# Editing a minibinder against a Nostoc DUF306 protein

An isoleucine sits in the middle of the binding site on the DUF306 domain-containing protein from Nostoc. The starting design, an 87-residue minibinder, pairs one of its strands with the strand bearing this isoleucine and covers the side chain with a helix. All structures and binding outcomes described here come from a predictive model, not from experiments.

Target sequence: MNIFKYIKKAIVFSLVVFGLSWALQSPSFAAGLEGNWKLTTLGDSPVPAEVQITANFDPSEHGINGRVVCNQYFSGYESTEDAITLRPVISTRAYCGDDRDYQYIRAIELSKSYKVSDQELTINTNDPKANVLKFVKVQ

Starting binder sequence: GIYRLEISLEDDDKPVHPMDATVDLSDEKELELFAKLFKKLLKAAKKEYAGEDTPPGRVFREADDEYMEEMREEFLEELKEMAEEAQ

Structure prediction before any mutation:
Amino acid sequence: MNIFKYIKKAIVFSLVVFGLSWALQSPSFAAGLEGNWKLTTLGDSPVPAEVQITANFDPSEHGINGRVVCNQYFSGYESTEDAITLRPVISTRAYCGDDRDYQYIRAIELSKSYKVSDQELTINTNDPKANVLKFVKVQ
Amino acid sequence: GIYRLEISLEDDDKPVHPMDATVDLSDEKELELFAKLFKKLLKAAKKEYAGEDTPPGRVFREADDEYMEEMREEFLEELKEMAEEAQ
């Protein structure tokens, strides 16, 4: 009477599955959203260097924080390989004398998709007035 | 649904609008994250406004940690009522 009918299959299958999981995990995650980004393009317009609009992605908090002109904001985010949603979004609303804070906040509330590399981040939005946000990585 | 909230402090019957938020009131996970982010925003607002000679500056200058937590809890209670009504 043989009681070992599945032991060898289970051991081999577990090793194959574990190895395949390792082999299927591509290093594309290294080009992820994590990091500190400064906005350079808001819709069709360049953002002047003195205008501080930033997005600091912190995966440990599942969140974003940043500066938006003279204000600060915080957001949660969910992402896939190519889709991104920023919610909730909460910010301070002091008067900055520059309406780019309103324009940026409205745009990120309508985030749709993204592309990211080591040095550049693009977020596409459903806001027709600011349908693209381009960032460069900062330290 | 998704709501845009104007979060006002009141001083001598004058509304003060130091903060805005966009949140999905039907999503409990998003509401839990909102509560955490609101605490962070209140600390940031105190730091930003407390040096100003303005009504928000006065309110945040005088607010200690206990008062800030009371304000946060009251607002979150109102938010829960709004979320129940939005069902």
């Amino acid at each position: 009477m043989n009681i070992f009918k599945y032991i060898k299959k289970a051991i081999v299958f577990s090793l194959v599955v574990f190895g395949l999981s390792w082999a299927l995990q591509s290093p594309s995650f290294a080009a992820g959203l994590e990091g500190n980004w400064k906005l350079t393009t808001l819709g069709d317009s360049p953002v002047p260097a003195e205008v501080q609009i930033t997005a600091n992605f912190d995966p440990s908090e599942h969140g974003i924080n940043g500066r938006v002109v003279c204000n600060q904001y915080f957001s949660g985010y969910e992402s896939t390989e190519d889709a991104i949603t920023l919610r909730p979004v909460i910010s301070t609303r002091a008067y900055c004398g520059d309406d780019r804070d309103y324009q940026y906040i409205r745009a990120i509330e309508l985030s749709k998709s993204y592309k990211v590399s080591d040095q550049e981040l693009t977020i596409n939005t459903n806001d027709p007035k600011a349908n693209v946000l381009k960032f460069v990585k900062v330290q | 649904g998704i709501y845009r909230l104007e979060i006002s402090l009141e001083d001598d019957d004058k509304p003060v609008h130091p903060m805005d938020a966009t949140v999905d009131l039907s999503d409990e996970k998003e509401l839990e994250l909102f509560a955490k982010l609101f605490k962070k925003l209140l600390k940031a607002a105190k730091k930003e406004y407390a040096g100003e000679d303005t009504p928000p500056g006065r309110v945040f200058r005088e607010a200690d940690d206990e008062y800030m937590e009371e304000m946060r809890e009251e607002f979150l209670e109102e938010l829960k009522e709004m979320a129940e009504e939005a069902q």

The isoleucine is target Ile90. The binder's second strand makes backbone hydrogen bonds with target Val89, Ser91 and Arg93, while its first helix lies across target Phe74, Pro88 and Ile90. Each variant is made from the current lead and compared with it, beginning with the starting design.

## Pro18→Ala + Lys40→Asp

Pro18→Ala + Lys40→Asp makes predicted binding much weaker. In the current lead, binder Pro18 shares a backbone hydrogen bond with target Arg93, and binder Lys40 rests against target Phe74. The variant cannot be placed reliably, so its contacts are unknown. Aspartate lacks lysine's long aliphatic stem and may suit an aromatic neighbor poorly, but either edit could be responsible.

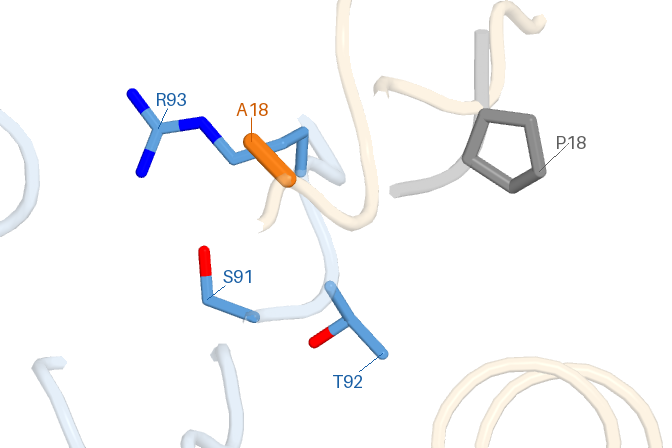
Pro18→Ala overlaid on the earlier pose near target Ser91, Thr92 and Arg93, with the old side chain gray, the new one orange and target residues blue. Only one of the repeated predictions is pictured each time, with dashes for its possible hydrogen bonds; the text goes by what most predictions agree on, which may be fewer bonds.

## Thr22→Glu + Leu33→Glu

The calculation strongly disfavors Thr22→Glu + Leu33→Glu. Binder Thr22, on the second strand, hydrogen-bonds to target Glu109, and binder Leu33, on the first helix, touches target Pro88. No dependable arrangement emerges for the variant. A carboxylate at position 22 could repel target Glu109, although the pair does not isolate that effect.

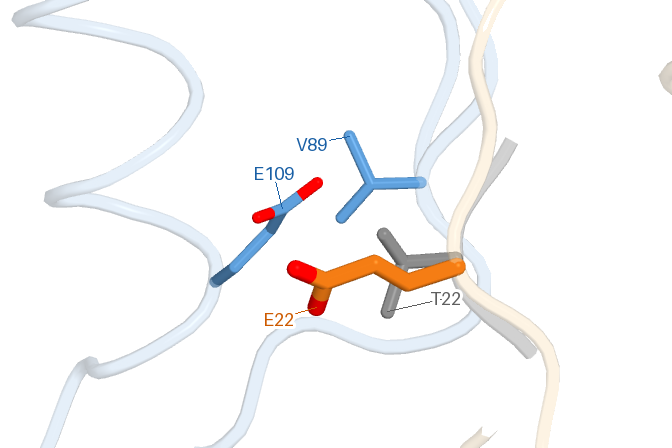
Thr22→Glu overlaid on the earlier pose, beside target Val89 and Glu109.

## Thr22→Val + Leu37→His

With Thr22→Val + Leu37→His, predicted affinity is far lower. Valine keeps threonine's shape but lacks a hydroxyl to offer target Glu109. Histidine puts a polar ring where binder Leu37 meets target Phe74, Ser75 and Ile90. Both are plausible costs, though the variant's placement is too uncertain to show either.

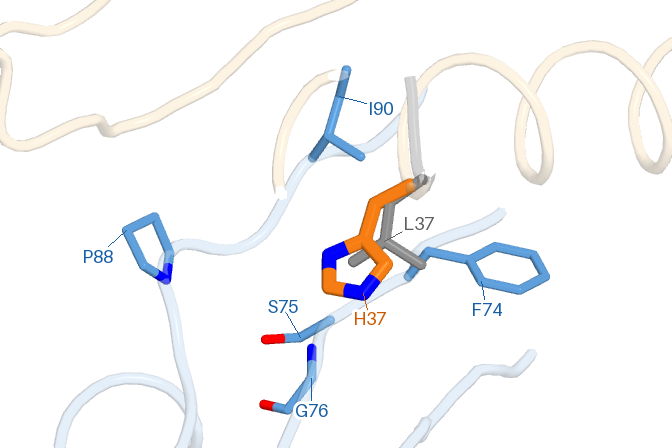
Leu37→His among target Phe74, Ser75, Pro88 and Ile90.

## Met19→Ser + Leu37→Ile

The modelled interaction gets much weaker with Met19→Ser + Leu37→Ile, and no trustworthy complex results. Binder Met19 only grazes target Ser91 through Arg93, whereas binder Leu37 sits within the hydrophobic patch. Isoleucine branches closer to the backbone, which may disturb the helix or its fit, but shortening position 19 could also matter.

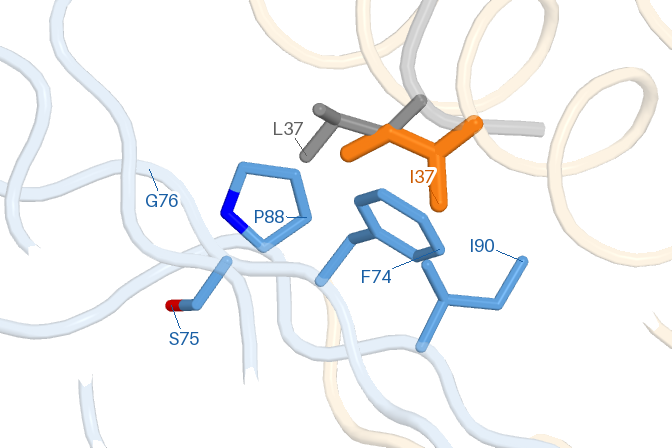
Leu37→Ile overlaid on the earlier pose, with target Phe74, Ser75, Pro88 and Ile90.

## Arg4→Glu + Lys40→Arg

Arg4→Glu + Lys40→Arg is heavily disfavored by the calculation, leaving the binder's position unresolved. Binder Arg4, on the first strand, forms a salt bridge with target Glu109, so reversing its charge may turn attraction into repulsion. The other edit keeps a positive charge beside target Phe74, and its share of the loss is unknown.

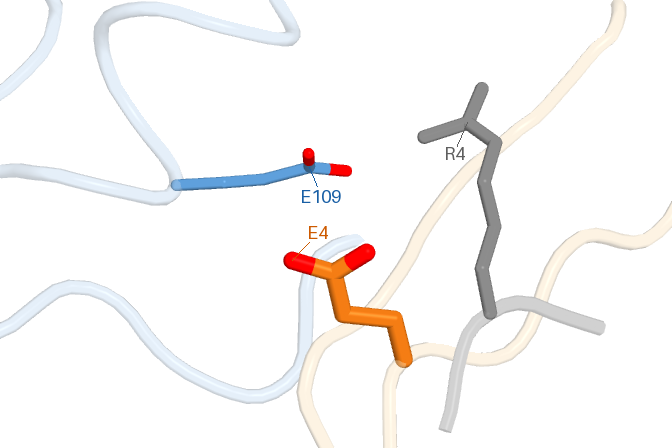
Arg4→Glu overlaid on the earlier pose, next to target Glu109.

## Glu30→Gln + Glu48→Lys

Predicted binding is far weaker for Glu30→Gln + Glu48→Lys. Binder Glu30 contacts target Pro88 and forms a salt bridge with target Arg87, while binder Glu48, at the helix's other end, brushes the surface around target Gln72. The variant has no reliable geometry to inspect. Removing negative charge near a site bordered by arginines is one possible cause.

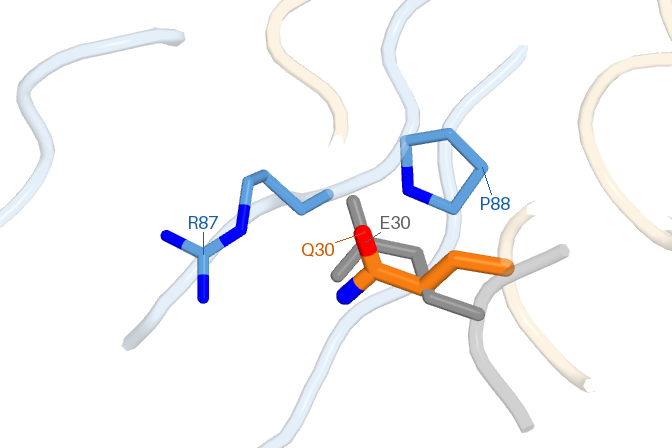
Glu30→Gln overlaid on the earlier pose, by target Arg87 and Pro88.

## Met19→Tyr + Ala45→Thr

Met19→Tyr + Ala45→Thr leaves predicted affinity about the same. The tyrosine lies more fully against target Ser91 and Thr92, while binder position 45 still only skims Thr92. Binder Glu6 gains a salt bridge with target Arg93, but binder Tyr49 loses target Ala94, and binder Arg4 nears the like-charged target Arg106. These changes may cancel, and neither edit is kept.

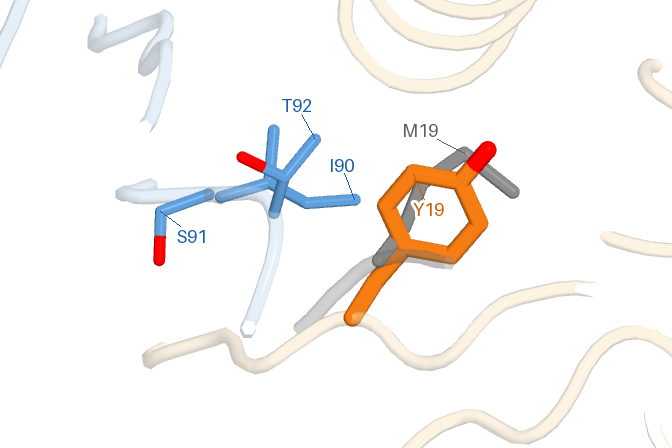
Met19→Tyr beside target Ile90, Ser91 and Thr92, with the old binder overlaid on the new pose.

## Arg4→His + Met19→Asn

For Arg4→His + Met19→Asn, the modelled interaction is much weaker, with no credible placement. Histidine is shorter than arginine and mostly neutral, so it probably cannot sustain the salt bridge to target Glu109. Asparagine, often a poor strand former, may also unsettle the binder's second strand.

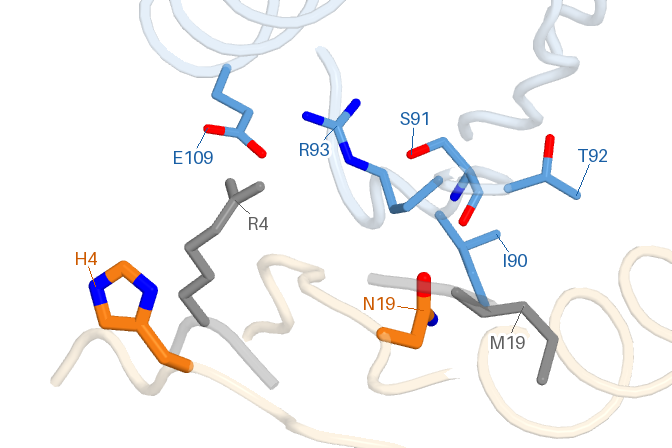
Arg4→His + Met19→Asn overlaid on the earlier pose, with target Ile90 through Arg93 and Glu109.

## Pro18→Ser

Pro18→Ser is favored by the calculation and becomes the current lead. The backbone hydrogen bond to target Arg93 persists as the binder shifts. Binder His17 now meets target Thr92, binder Ala44 reaches target Phe74, and binder Glu48 forms a salt bridge with target Arg67, while binder Tyr49 leaves target Ala94. Releasing proline's backbone constraint may let the strand and helix settle more comfortably.

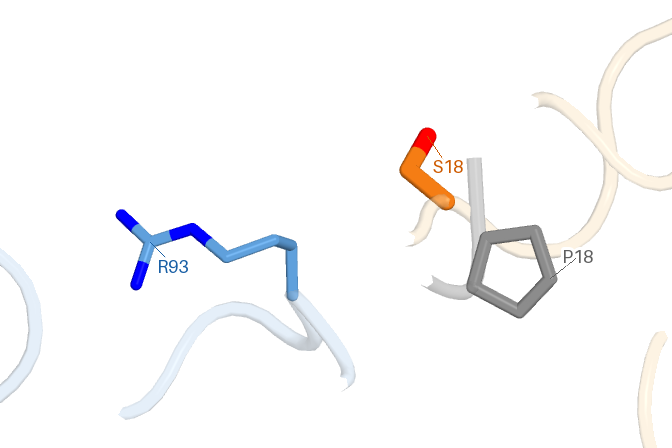
Pro18→Ser at target Arg93, with the old binder overlaid on the new pose.

## Ser18→Asp + Phe34→Leu

Ser18→Asp + Phe34→Leu makes predicted binding stronger, and both edits are carried forward. Binder Asp18 keeps the backbone bond and adds a salt bridge to target Arg93. Binder Leu34 covers target Pro88 and Ile90, as phenylalanine does. Elsewhere, binder Met19, Asp24 and Leu41 gain contact with target Ile90, Arg87 and Gln72, respectively. The new charge pair is an appealing explanation, but the smaller helix residue may contribute too.

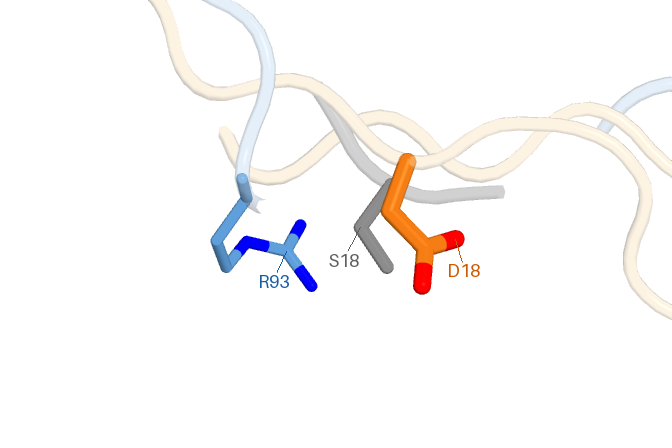
Ser18→Asp beside target Arg93.

## His17→Phe + Asp20→Glu

Predicted affinity is higher with His17→Phe + Asp20→Glu, making this variant the current lead. Phenylalanine keeps the contact with target Thr92. Binder Glu20 retains the backbone bond to target Ser91, but its longer side chain forms a salt bridge with target Arg106 instead of Arg93, despite approaching target Glu109.

The binder also shifts. Its Met19 leaves target Ile90, and its Ser8 and Glu10 gain backbone bonds with target Tyr6 and Phe4. This pairing with the target's N-terminal segment may help, though neither edit can be credited alone.

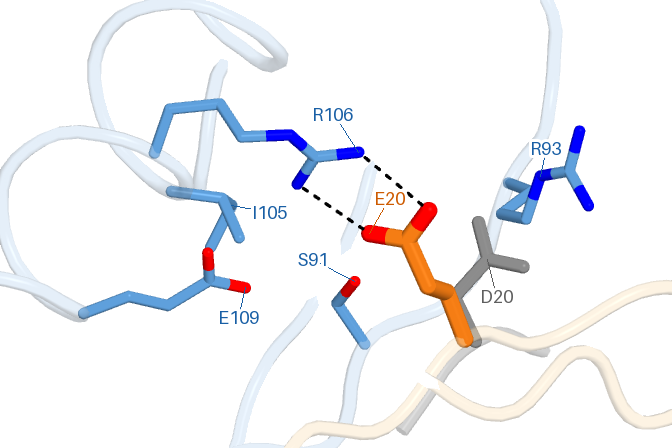
Asp20→Glu among target Ser91, Arg93, Arg106 and Glu109.

## Leu33→Glu

Leu33→Glu leaves predicted binding essentially unchanged and is not kept. Glutamate still touches target Pro88, although the binder shifts and loses its backbone bonds to target Tyr6 and Phe4, which therefore seem dispensable. This tolerance points to Thr22→Glu as the likelier problem in the earlier pair, with the caveat that the background has changed.

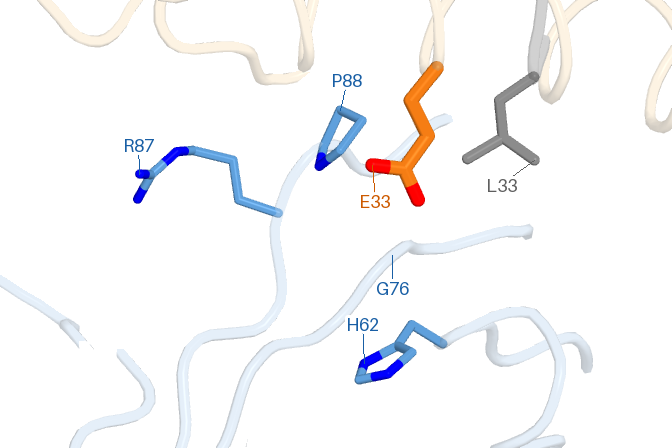
Leu33→Glu near target His62, Gly76, Arg87 and Pro88.

## Glu62→Leu

The calculation is roughly indifferent to Glu62→Leu, so the current lead stays. Binder Glu62, on the second helix, touches target Met1, whereas leucine finds no lasting partner. Binder Tyr67 and Met71 gain contact with target Phe4, while binder Phe75 and Glu78 lose target Ile7. The target's N-terminal segment seems to accept alternative arrangements.

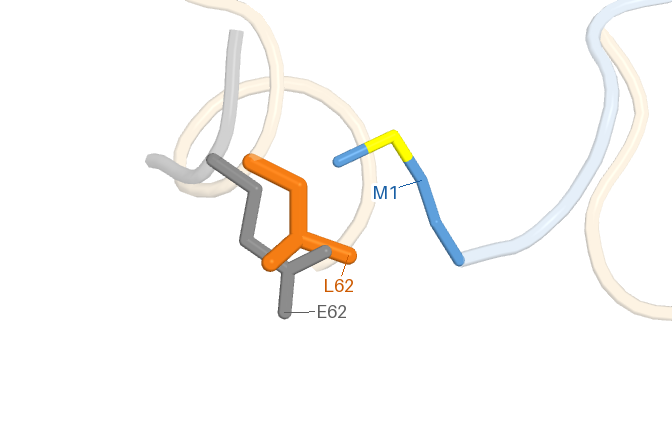
Glu62→Leu near target Met1.

## Ile2→Leu

With Ile2→Leu, the modelled interaction is about as strong as before, and the edit is not retained. Either side chain lies against target Arg87, suggesting that branching matters little here. Binder Asp24 loses its contact with that arginine at no evident cost.

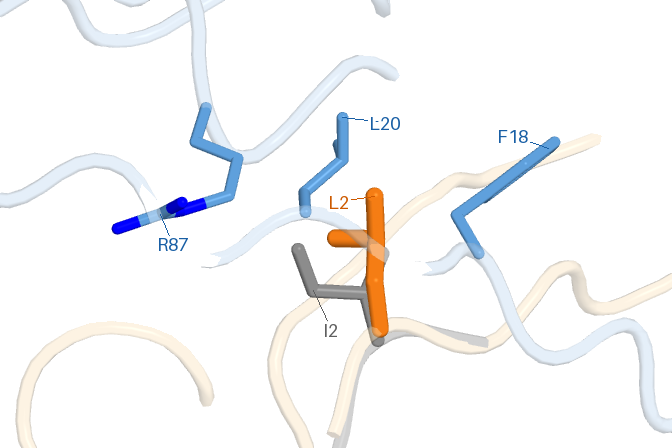
Ile2→Leu near target Phe18, Leu20 and Arg87, with the old binder overlaid on the new pose.

## Tyr3→Phe + Leu34→Trp

Tyr3→Phe + Leu34→Trp lowers predicted affinity sharply. Binder position 3 loses its contact with target Ile11. Tryptophan still covers target Pro88 and Ile90, but binder Ser8, Met19 and Asp24 lose contacts along the strands, even as binder Lys36 gains a salt bridge with target Glu61. Position 34 accepts leucine and phenylalanine, so tryptophan may be too bulky, although the missing tyrosine hydroxyl could also matter.

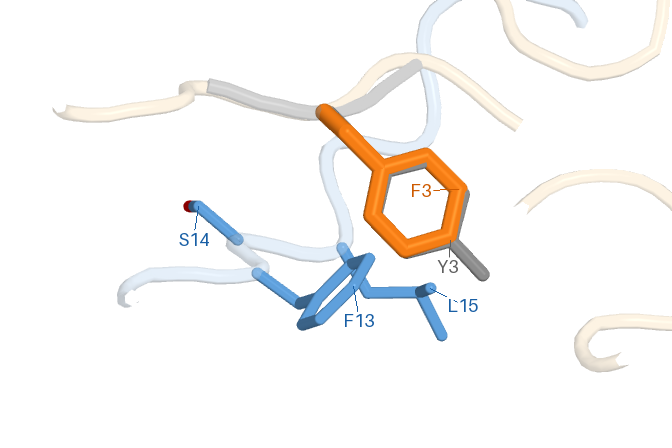
Tyr3→Phe near target Phe13, Ser14 and Leu15, with the old binder overlaid on the new pose.

## Leu33→Gln

Predicted binding holds about level with Leu33→Gln, and the current lead remains. Glutamine preserves the contact with target Pro88, while the backbone bond from binder Ser8 to target Tyr6 disappears. As with glutamate, the side chain's aliphatic portion may be all this position needs.

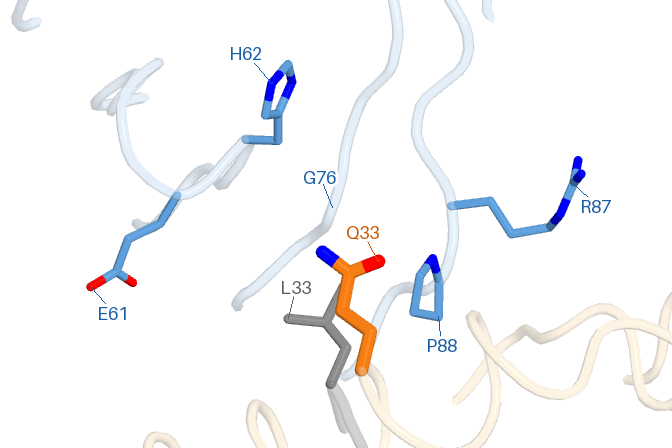
Leu33→Gln near target Glu61, His62, Arg87 and Pro88.

## Asp24→Glu

Asp24→Glu makes the modelled interaction much weaker. Binder Asp24 rests against target Arg87, but glutamate holds no consistent contact. Binder Ile2 also loses that arginine as binder Leu33 gains it, and binder Arg4 moves off target Arg106. Because Ile2→Leu loses the Asp24 contact harmlessly, that loss alone cannot explain the result. The longer side chain may disturb the neighboring strands more broadly.

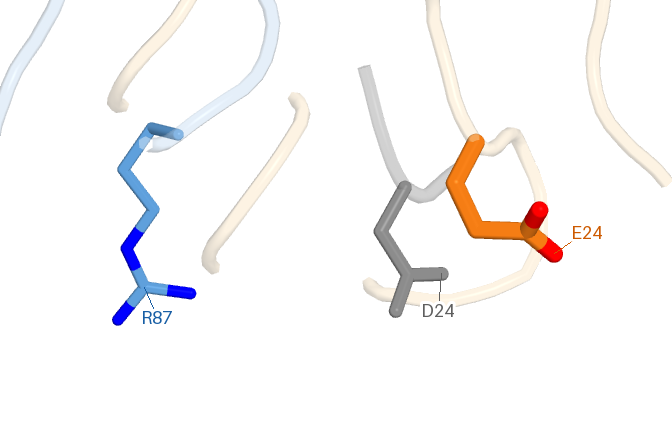
Asp24→Glu beside target Arg87.

## Arg4→Ile + Leu5→Ser

The calculation strongly disfavors Arg4→Ile + Leu5→Ser and cannot settle on a complex. Binder Arg4 bonds to the backbone of target Ala10, touches target Val12 and Arg106, and forms the salt bridge with target Glu109 that isoleucine cannot make. Binder Leu5 has little target contact, so serine might act through the binder's own fold.

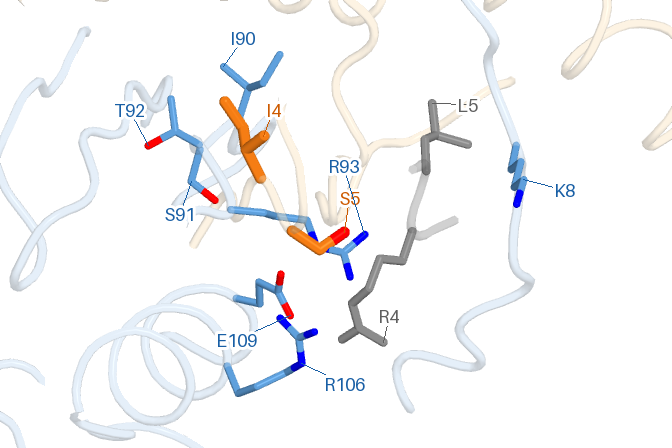
Arg4→Ile + Leu5→Ser overlaid on the earlier pose, with target Lys8, Arg93, Arg106 and Glu109.

## The final design

The best design is the His17→Phe + Asp20→Glu variant. Relative to the start it carries His17→Phe + Pro18→Asp + Asp20→Glu + Phe34→Leu, and its predicted binding is far stronger, with a confidently modelled interface.

Final binder sequence: GIYRLEISLEDDDKPVFDMEATVDLSDEKELELLAKLFKKLLKAAKKEYAGEDTPPGRVFREADDEYMEEMREEFLEELKEMAEEAQ

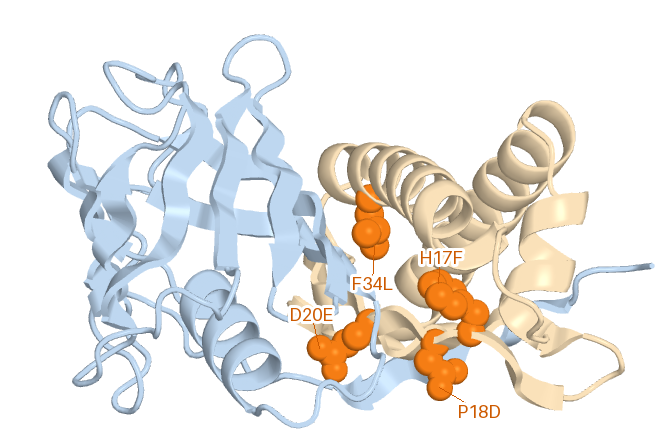
The final complex, with the target pale blue, the binder pale orange and side chains that differ from the start as orange spheres.

## What this target wants from a binder

The predictions favor a strand whose positions 18, 20 and 22 pair with the backbone of target Arg93, Ser91 and Val89. Serine is preferred to proline at binder position 18. Binder Phe17, Asp18 and Glu20 are each favored as part of a pair of edits, although the Asp18 salt bridge is absent from the final model.

Over target Phe74, Pro88 and Ile90, the favored designs present a hydrophobic helix face, ending with binder Leu34, Leu37, Phe38 and Leu41. Polar partners surround it: binder Arg4 and Thr22 for target Glu109, and binder Glu20, Glu30 and Glu48 for target Arg106, Arg87 and Arg67, respectively. Binder positions 2, 33 and 62 tolerate the edits tried.

The clearest edit to avoid is Asp24→Glu. On the less certain evidence of paired edits, the predictions also argue against replacing binder Arg4, Thr22 or Leu37, removing the negative charges at binder positions 30 and 48, and placing tryptophan at 34 or aspartate at 40.